The target was an acetyltransferase from Bacillota, and the binder was a miniprotein of 87 residues.

Target sequence: MNFRKANANDINELALLFKNLQDMHSKNVTNIFNQNIDECVVNDYINNVILNENYNFYIVEDKKKIIGAIEVITIIEKDNPVLKNREYALIDKLVVDNNYRGYGIGNRLIEYAEKDLKSRGIKEIEIYVWEFNRGALNLYEKKGYKTICRRMTKSI

Starting binder: GAERKVRRFASFFIMLDFDEPAAPQKVKDFLEQYQDELAAAVGASGNEELKRELLRILENAARQFRQRGKNKIAADVEELIRRVRRQ

Folding the sequences together gives this model.
């Protein structure tokens, strides 16, 4: 397996993986997400952001196939009187090919991303993850991530 | 061509989760990189139906940020809306 940062040649394969992630969210949170989002919308999104210096797409490939990806965004918080100045990373998306789940690939992707971010001076990392994704939640907790807020809902 | 660019740029806002902590930064970065090109693409396309669809997407984005108190980024999106309308 080869771990690396994505480049523009990876857009089409990334779109397929992230489409699967979008579909998983849509199926699990039907009151918020529309079904059947076109892959071309996902492809266009990745095309818009993949060369932006604040976006980091870390991937793992096996035999020239991308089998996992993580989207990480560097955020600078400053000039807000309520908030401390911070530079931190946010894991926004994490997906592993279904046929490769259960082999610790997600863990290795997170470790690869954390190592690269740390080497660039980032000392804080946050994750935005949906509650239905139990596998990801368990993985992050085992890696020492702590919950700092919850977004909760109720039908009335 | 120009229509494909408009559709590609619109996809950024379509995919945006306005409740995500990074949403304001994502939009700020997008506008810095692409707002001039998006406005030019709208003008070059000459497609009024596509222009109206883009405007609905942008107006929703500005509204979502205003509702969340993200007034600085909402104003930046509203400026893009004005630029698009002039095309």

The site spanned a helical stretch of the target, from Val41 to Val49, and neighboring strands and loops bearing Tyr55, Ile73, Asp92, Tyr128 and Arg151. The binder met it with two helices and the loop between them. Every structure and outcome here came from computation, and none was measured.

## Candidate 1

Our calculations indicated that tyrosine in place of the binder's Asp29 strongly favored complex formation. On the second helix, the aspartate had hydrogen-bonded to the target's Asn54. The tyrosine lay against Asn54, Tyr55 and Ile73 and hydrogen-bonded to the backbone of Thr74, so a broad ring with a polar tip seemed to suit this partly greasy patch. Elsewhere, binder Ile14 gained contact with Val41, while binder Asp17 lost its bond to Tyr128. This became the working design.

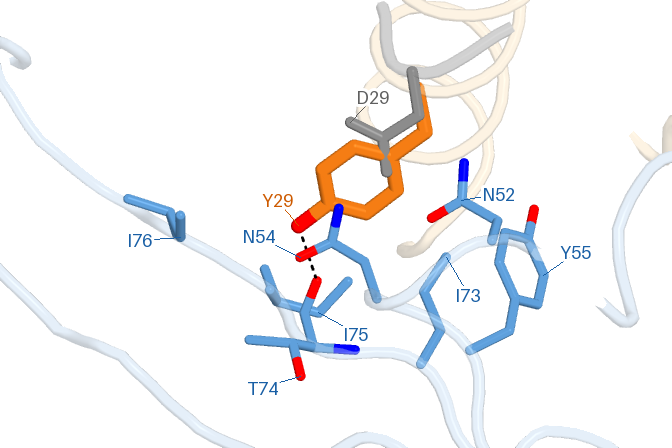
Tyrosine (orange) in place of Asp29 (gray), with target residues including Asn54, Tyr55, Ile73 and Thr74 in blue. Here and below, any dashes link polar atoms that lie close in one sampled model; some don't hold up in repeat predictions, and the text doesn't count them.

## Candidate 2

The form with lysine in place of Arg4 and glutamine in place of Asp19 was predicted to grip less tightly. Arg4, on the first helix, had formed a salt bridge with the target's Asp44, whereas lysine found no steady partner. In the loop, glutamine kept a hydrogen bond to the target's Arg151 but gave up the charge pairing. Binder Ser11 and Lys26 also lost hydrogen bonds. Either broken salt bridge might have mattered, and neither edit was kept.

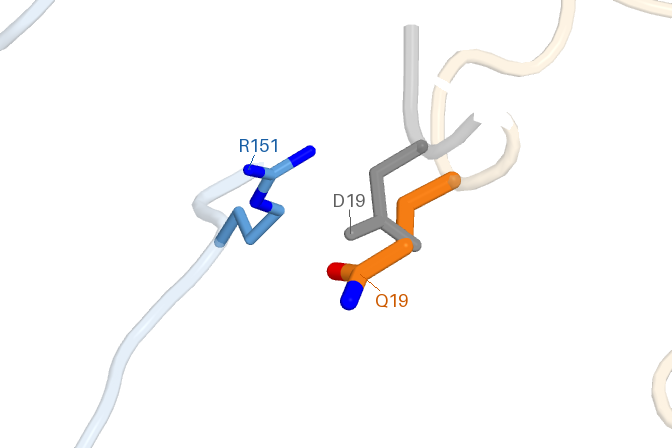
Glutamine in place of Asp19, beside the target's Arg151.

## Candidate 3

Applied to the working design, serine in place of Gly1 was predicted to be roughly neutral for binding. Neither residue made steady contact with the target from this end of the chain, and the glycine stayed.

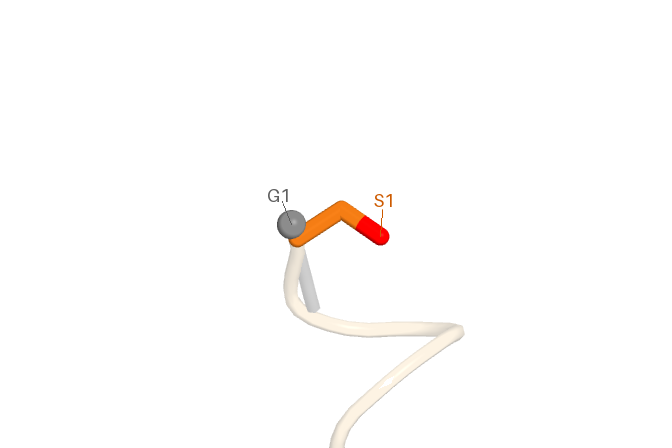
Serine in place of Gly1, with no target residue near enough to draw.

## Candidate 4

Swapped in together, alanine in place of Ser11 and leucine in place of Gln35 boosted predicted binding. On the first helix, alanine kept serine's packing against the target's Val41 and Asp44 while dropping the hydrogen bond to Asp44. Position 35, on the second helix, had no steady target contact before or after. This comparison alone could not divide the credit, and both edits joined the working design.

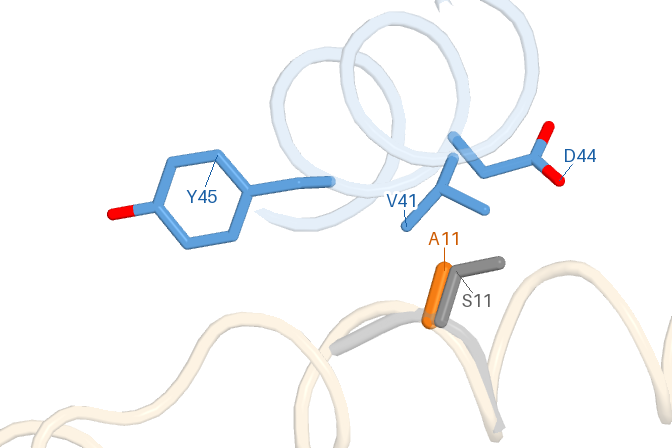
Alanine in place of Ser11, near the target's Val41, Asp44 and Tyr45.

## Candidate 5

Judged against the working design, glycine in place of Ala11 diminished computed binding. Alanine had rested on the target's Val41 and Asp44, but glycine only grazed Val41. Losing the methyl group probably cost packing and may have loosened the helix. Alanine stayed.

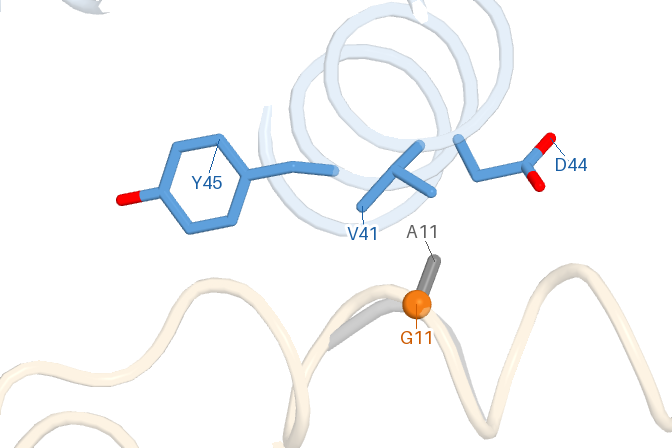
Glycine in place of Ala11, near the target's Val41, Asp44 and Tyr45.

## Candidate 6

Our calculations indicated that serine in place of Ala11 disfavored complex formation. Serine kept the packing on the target's Val41 and Asp44 and restored the hydrogen bond to Asp44, so the contacts did not explain the decline. Because Leu35 was still present, this comparison showed that alanine itself contributed, and it was retained.

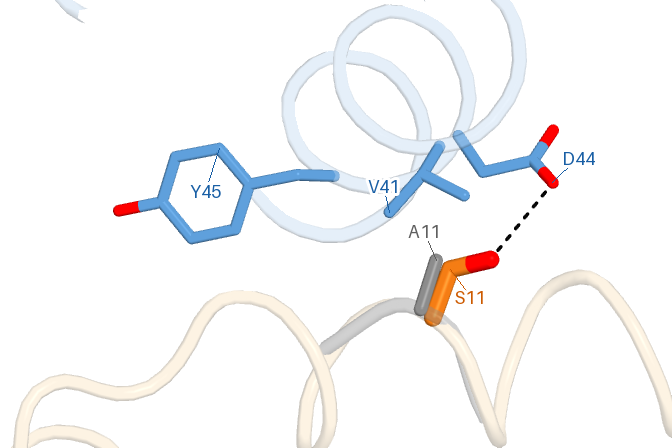
Serine in place of Ala11, near the target's Val41, Asp44 and Tyr45.

## Candidate 7

With asparagine in place of Phe9, the binder was expected to hold the target less tightly. The phenylalanine, on the first helix, had only brushed the target's Asn48. Asparagine hydrogen-bonded to it, but binder Arg8 lost its own bonds to Asn48, and Ala11 slipped from Val41 to Tyr45. Those losses may have outweighed the gains, which included a salt bridge from binder Asp17 to Arg151. The edit was dropped.

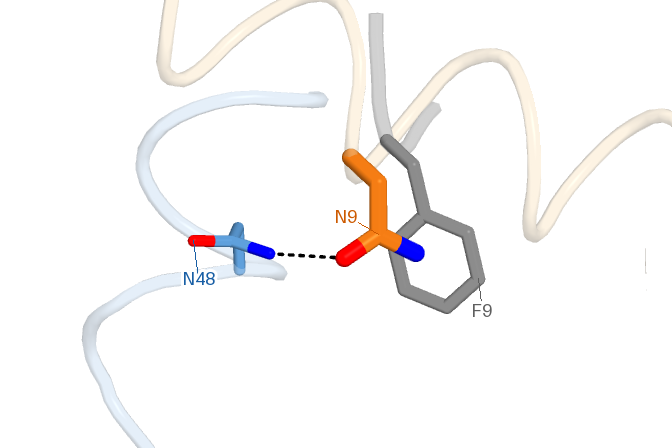
Asparagine in place of Phe9, beside the target's Asn48.

## Candidate 8

Serine in place of Pro21 was predicted to be highly detrimental to binding. This loop proline had packed against the target's Tyr128, while serine made no steady contact. The pose shifted, and binder Arg4 lost its salt bridge to Asp44 and Arg8 a hydrogen bond to Asn48. Proline plausibly supplied both a nonpolar surface for the aromatic ring and a stiff backbone for the loop, and it stayed.

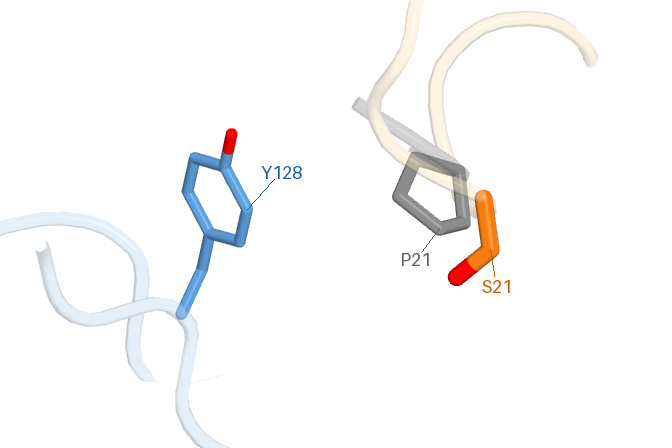
Serine in place of Pro21, near the target's Tyr128.

## Candidate 9

Introduced together, serine in place of Ala22 and methionine in place of Phe30 badly impaired modelled binding. Both sat on the second helix. Position 22 skimmed the target's Ile75 and Leu90 either way, while methionine traded phenylalanine's contact with Asn48 for Val49, Asn52 and Tyr55. Despite gains elsewhere, binder Arg8 lost its bonds to Asn48, and Phe12 came off Tyr45. A disturbed first helix was a possible cause, but neither edit could be singled out, and both were dropped.

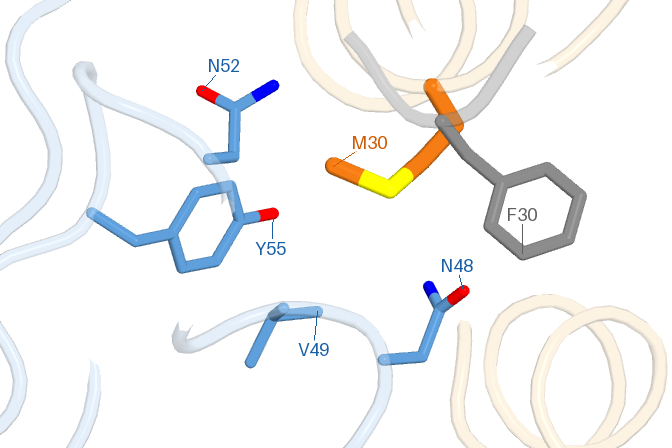
Methionine in place of Phe30, near the target's Asn48, Val49, Asn52 and Tyr55.

## Candidate 10

Against the working design, leucine in place of Tyr29 conferred weaker predicted binding. Leucine still touched the target's Asn54 but lost tyrosine's contact with Ile73 and its bond to the Thr74 backbone. Nonpolar character was apparently insufficient without the ring's reach and hydroxyl, so tyrosine stayed.

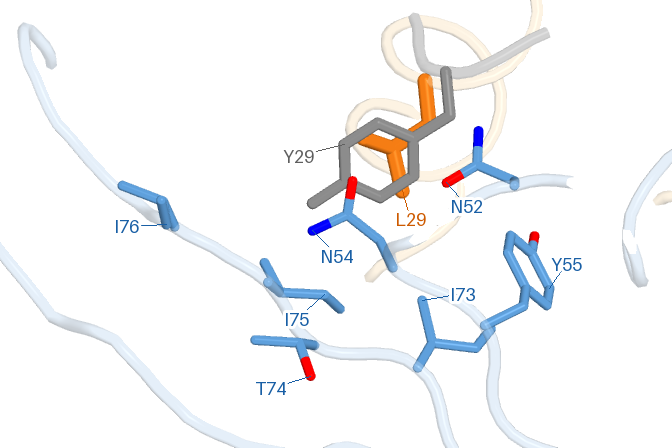
Leucine in place of Tyr29, near the target's Asn54, Tyr55, Ile73 and Thr74.

## Candidate 11

Our calculations indicated that glutamine in place of Met15, with valine in place of Glu20, strongly disfavored complex formation. On the first helix, glutamine met the same target residues as methionine: Val41, Val42 and Tyr45. In the loop, valine stayed on the target's Tyr128 and removed a negative charge near Asp92. A polar amide on a greasy patch could have been costly, as could a branched residue in the loop, but the effects were not separated. Neither edit was kept.

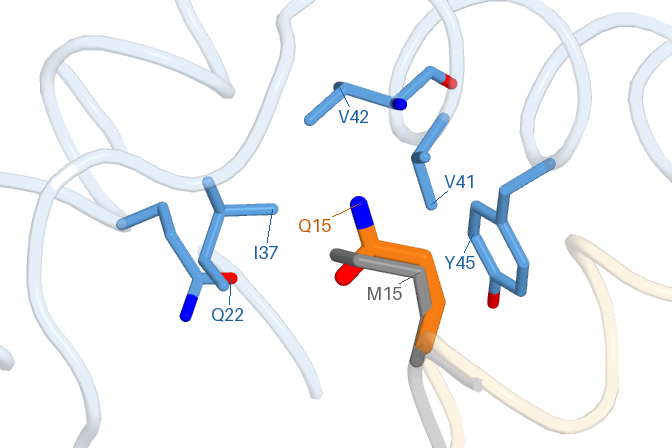
Glutamine in place of Met15, near the target's Val41, Val42 and Tyr45.

## Candidate 12

The form with leucine in place of Asp17 and tyrosine in place of Pro21 was predicted to grip far less tightly. In the working design's loop, Asp17 had grazed the target's Trp130 and Pro21 had rested on Tyr128. The variant could not be placed reliably, so its contacts were unknown. The result echoed the earlier loss of proline, although leucine could also have been responsible. Both edits were dropped.

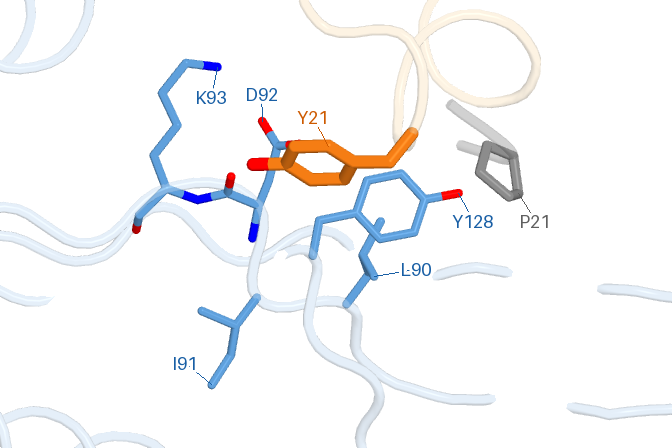
Tyrosine in place of Pro21, laid onto the working design's pose near the target's Leu90, Asp92, Lys93 and Tyr128.

## Candidate 13

Applied to this binder, asparagine in place of Ala11 was predicted to be about neutral. It kept the packing on the target's Val41 and Asp44 and added a hydrogen bond to Asp44. Binder Gln25 gained a bond to the Ile76 backbone, while Ile14 left Val41. Bonding to Asp44 from here again brought no net advantage, though why asparagine fared better than serine was unclear. Alanine stayed.

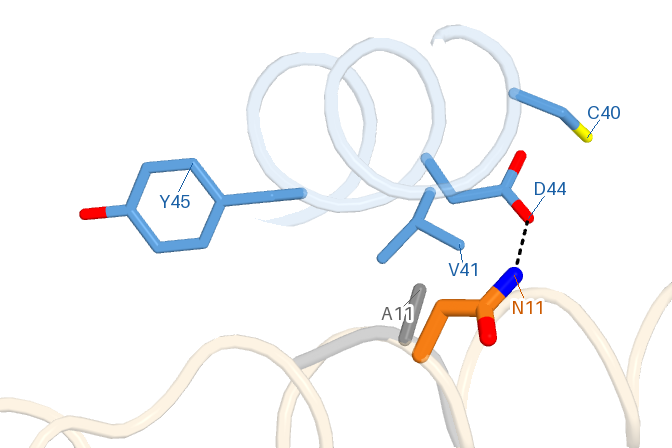
Asparagine in place of Ala11, near the target's Cys40, Val41, Asp44 and Tyr45.

## Candidate 14

Swapped back in, aspartate in place of Tyr29 severely impaired computed binding. Its hydrogen bond to the target's Asn54 returned, at the expense of the packing on Asn54 and Ile73 and the bond to Thr74. This mirrored the first candidate, and tyrosine was retained.

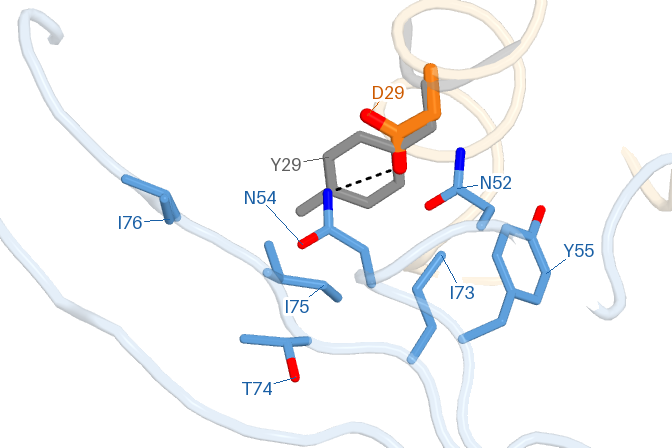
Aspartate in place of Tyr29, near the target's Asn54, Tyr55, Ile73 and Thr74.

## Candidate 15

Judged against the working design, glutamate in place of Tyr29 greatly diminished predicted binding. The longer acid packed against the target's Asn54 and hydrogen-bonded to it, but it too missed Ile73 and Thr74. New contacts from binder Asp17, Glu20 and Gln25 did not compensate. Both acids fared worse than leucine, suggesting that negative charge added to the cost of losing the ring. Tyrosine stayed.

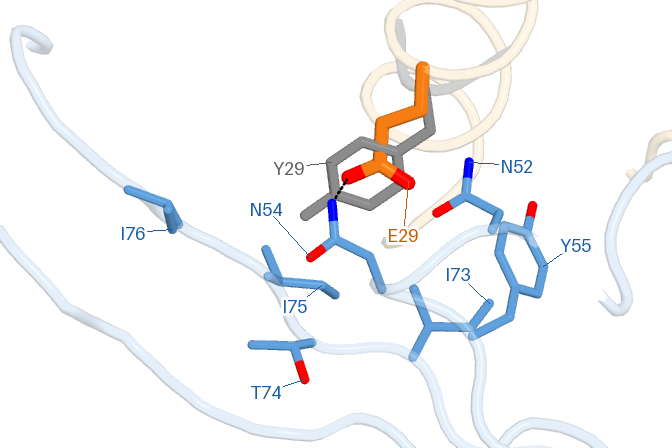
Glutamate in place of Tyr29, near the target's Asn54, Tyr55, Ile73 and Thr74.

## Candidate 16

Our calculations indicated that asparagine in place of Glu20 favored complex formation. The loop glutamate had packed on the target's Tyr128 while holding its negative charge close to Asp92. Asparagine kept the packing and hydrogen-bonded to Asp92, apparently turning repulsion into attraction. Binder Gln25 also gained a bond to the Ile76 backbone. The edit was carried forward.

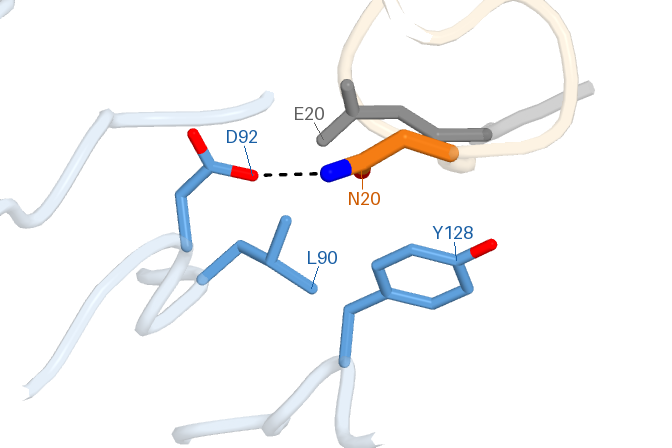
Asparagine in place of Glu20, near the target's Leu90, Asp92 and Tyr128.

## The design and its target

Candidate 16 was the best overall, carrying Ala11, Asn20, Tyr29 and Leu35. It was predicted to bind far better than the starting design, with a confidently modelled interface.

Final binder: GAERKVRRFAAFFIMLDFDNPAAPQKVKYFLEQYLDELAAAVGASGNEELKRELLRILENAARQFRQRGKNKIAADVEELIRRVRRQ

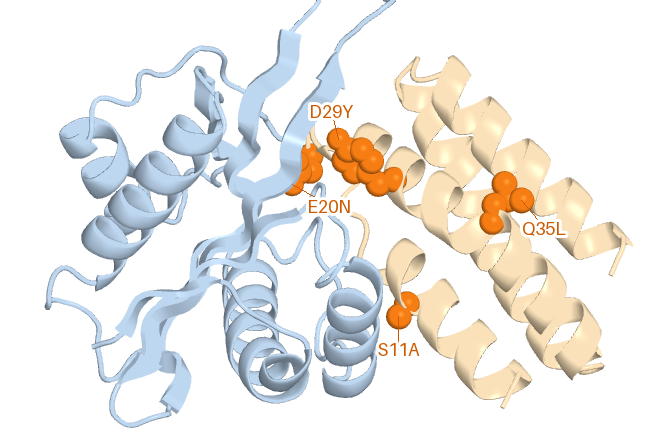
The final complex, with the target pale blue, the binder pale orange and the side chains that differ from the start as orange spheres.

On the binder's second helix, the predictions favored tyrosine at 29, spanning the target's Asn54, Tyr55, Ile73 and Thr74. In the loop, they favored a neutral hydrogen-bond donor at 20 facing Asp92 and proline at 21 against Tyr128. On the first helix, alanine at 11 suited Val41 and Asp44, with asparagine about equal.

Other supports were never edited alone, so their value was less certain. Binder Phe12, Ile14 and Met15 covered the nonpolar patch around the target's Val41 and Tyr45, and Arg8 and Tyr34 bonded to Asn48. Salt bridges joined binder Arg4 to Asp44, Asp19 to Arg151, and Lys26 to Glu71 and Asp92.

The predictions argued against acids or leucine at 29, glutamate at 20, glycine or serine at 11, and replacing Pro21. They also warned against buying a new hydrogen bond at the cost of established contacts, as with asparagine at 9.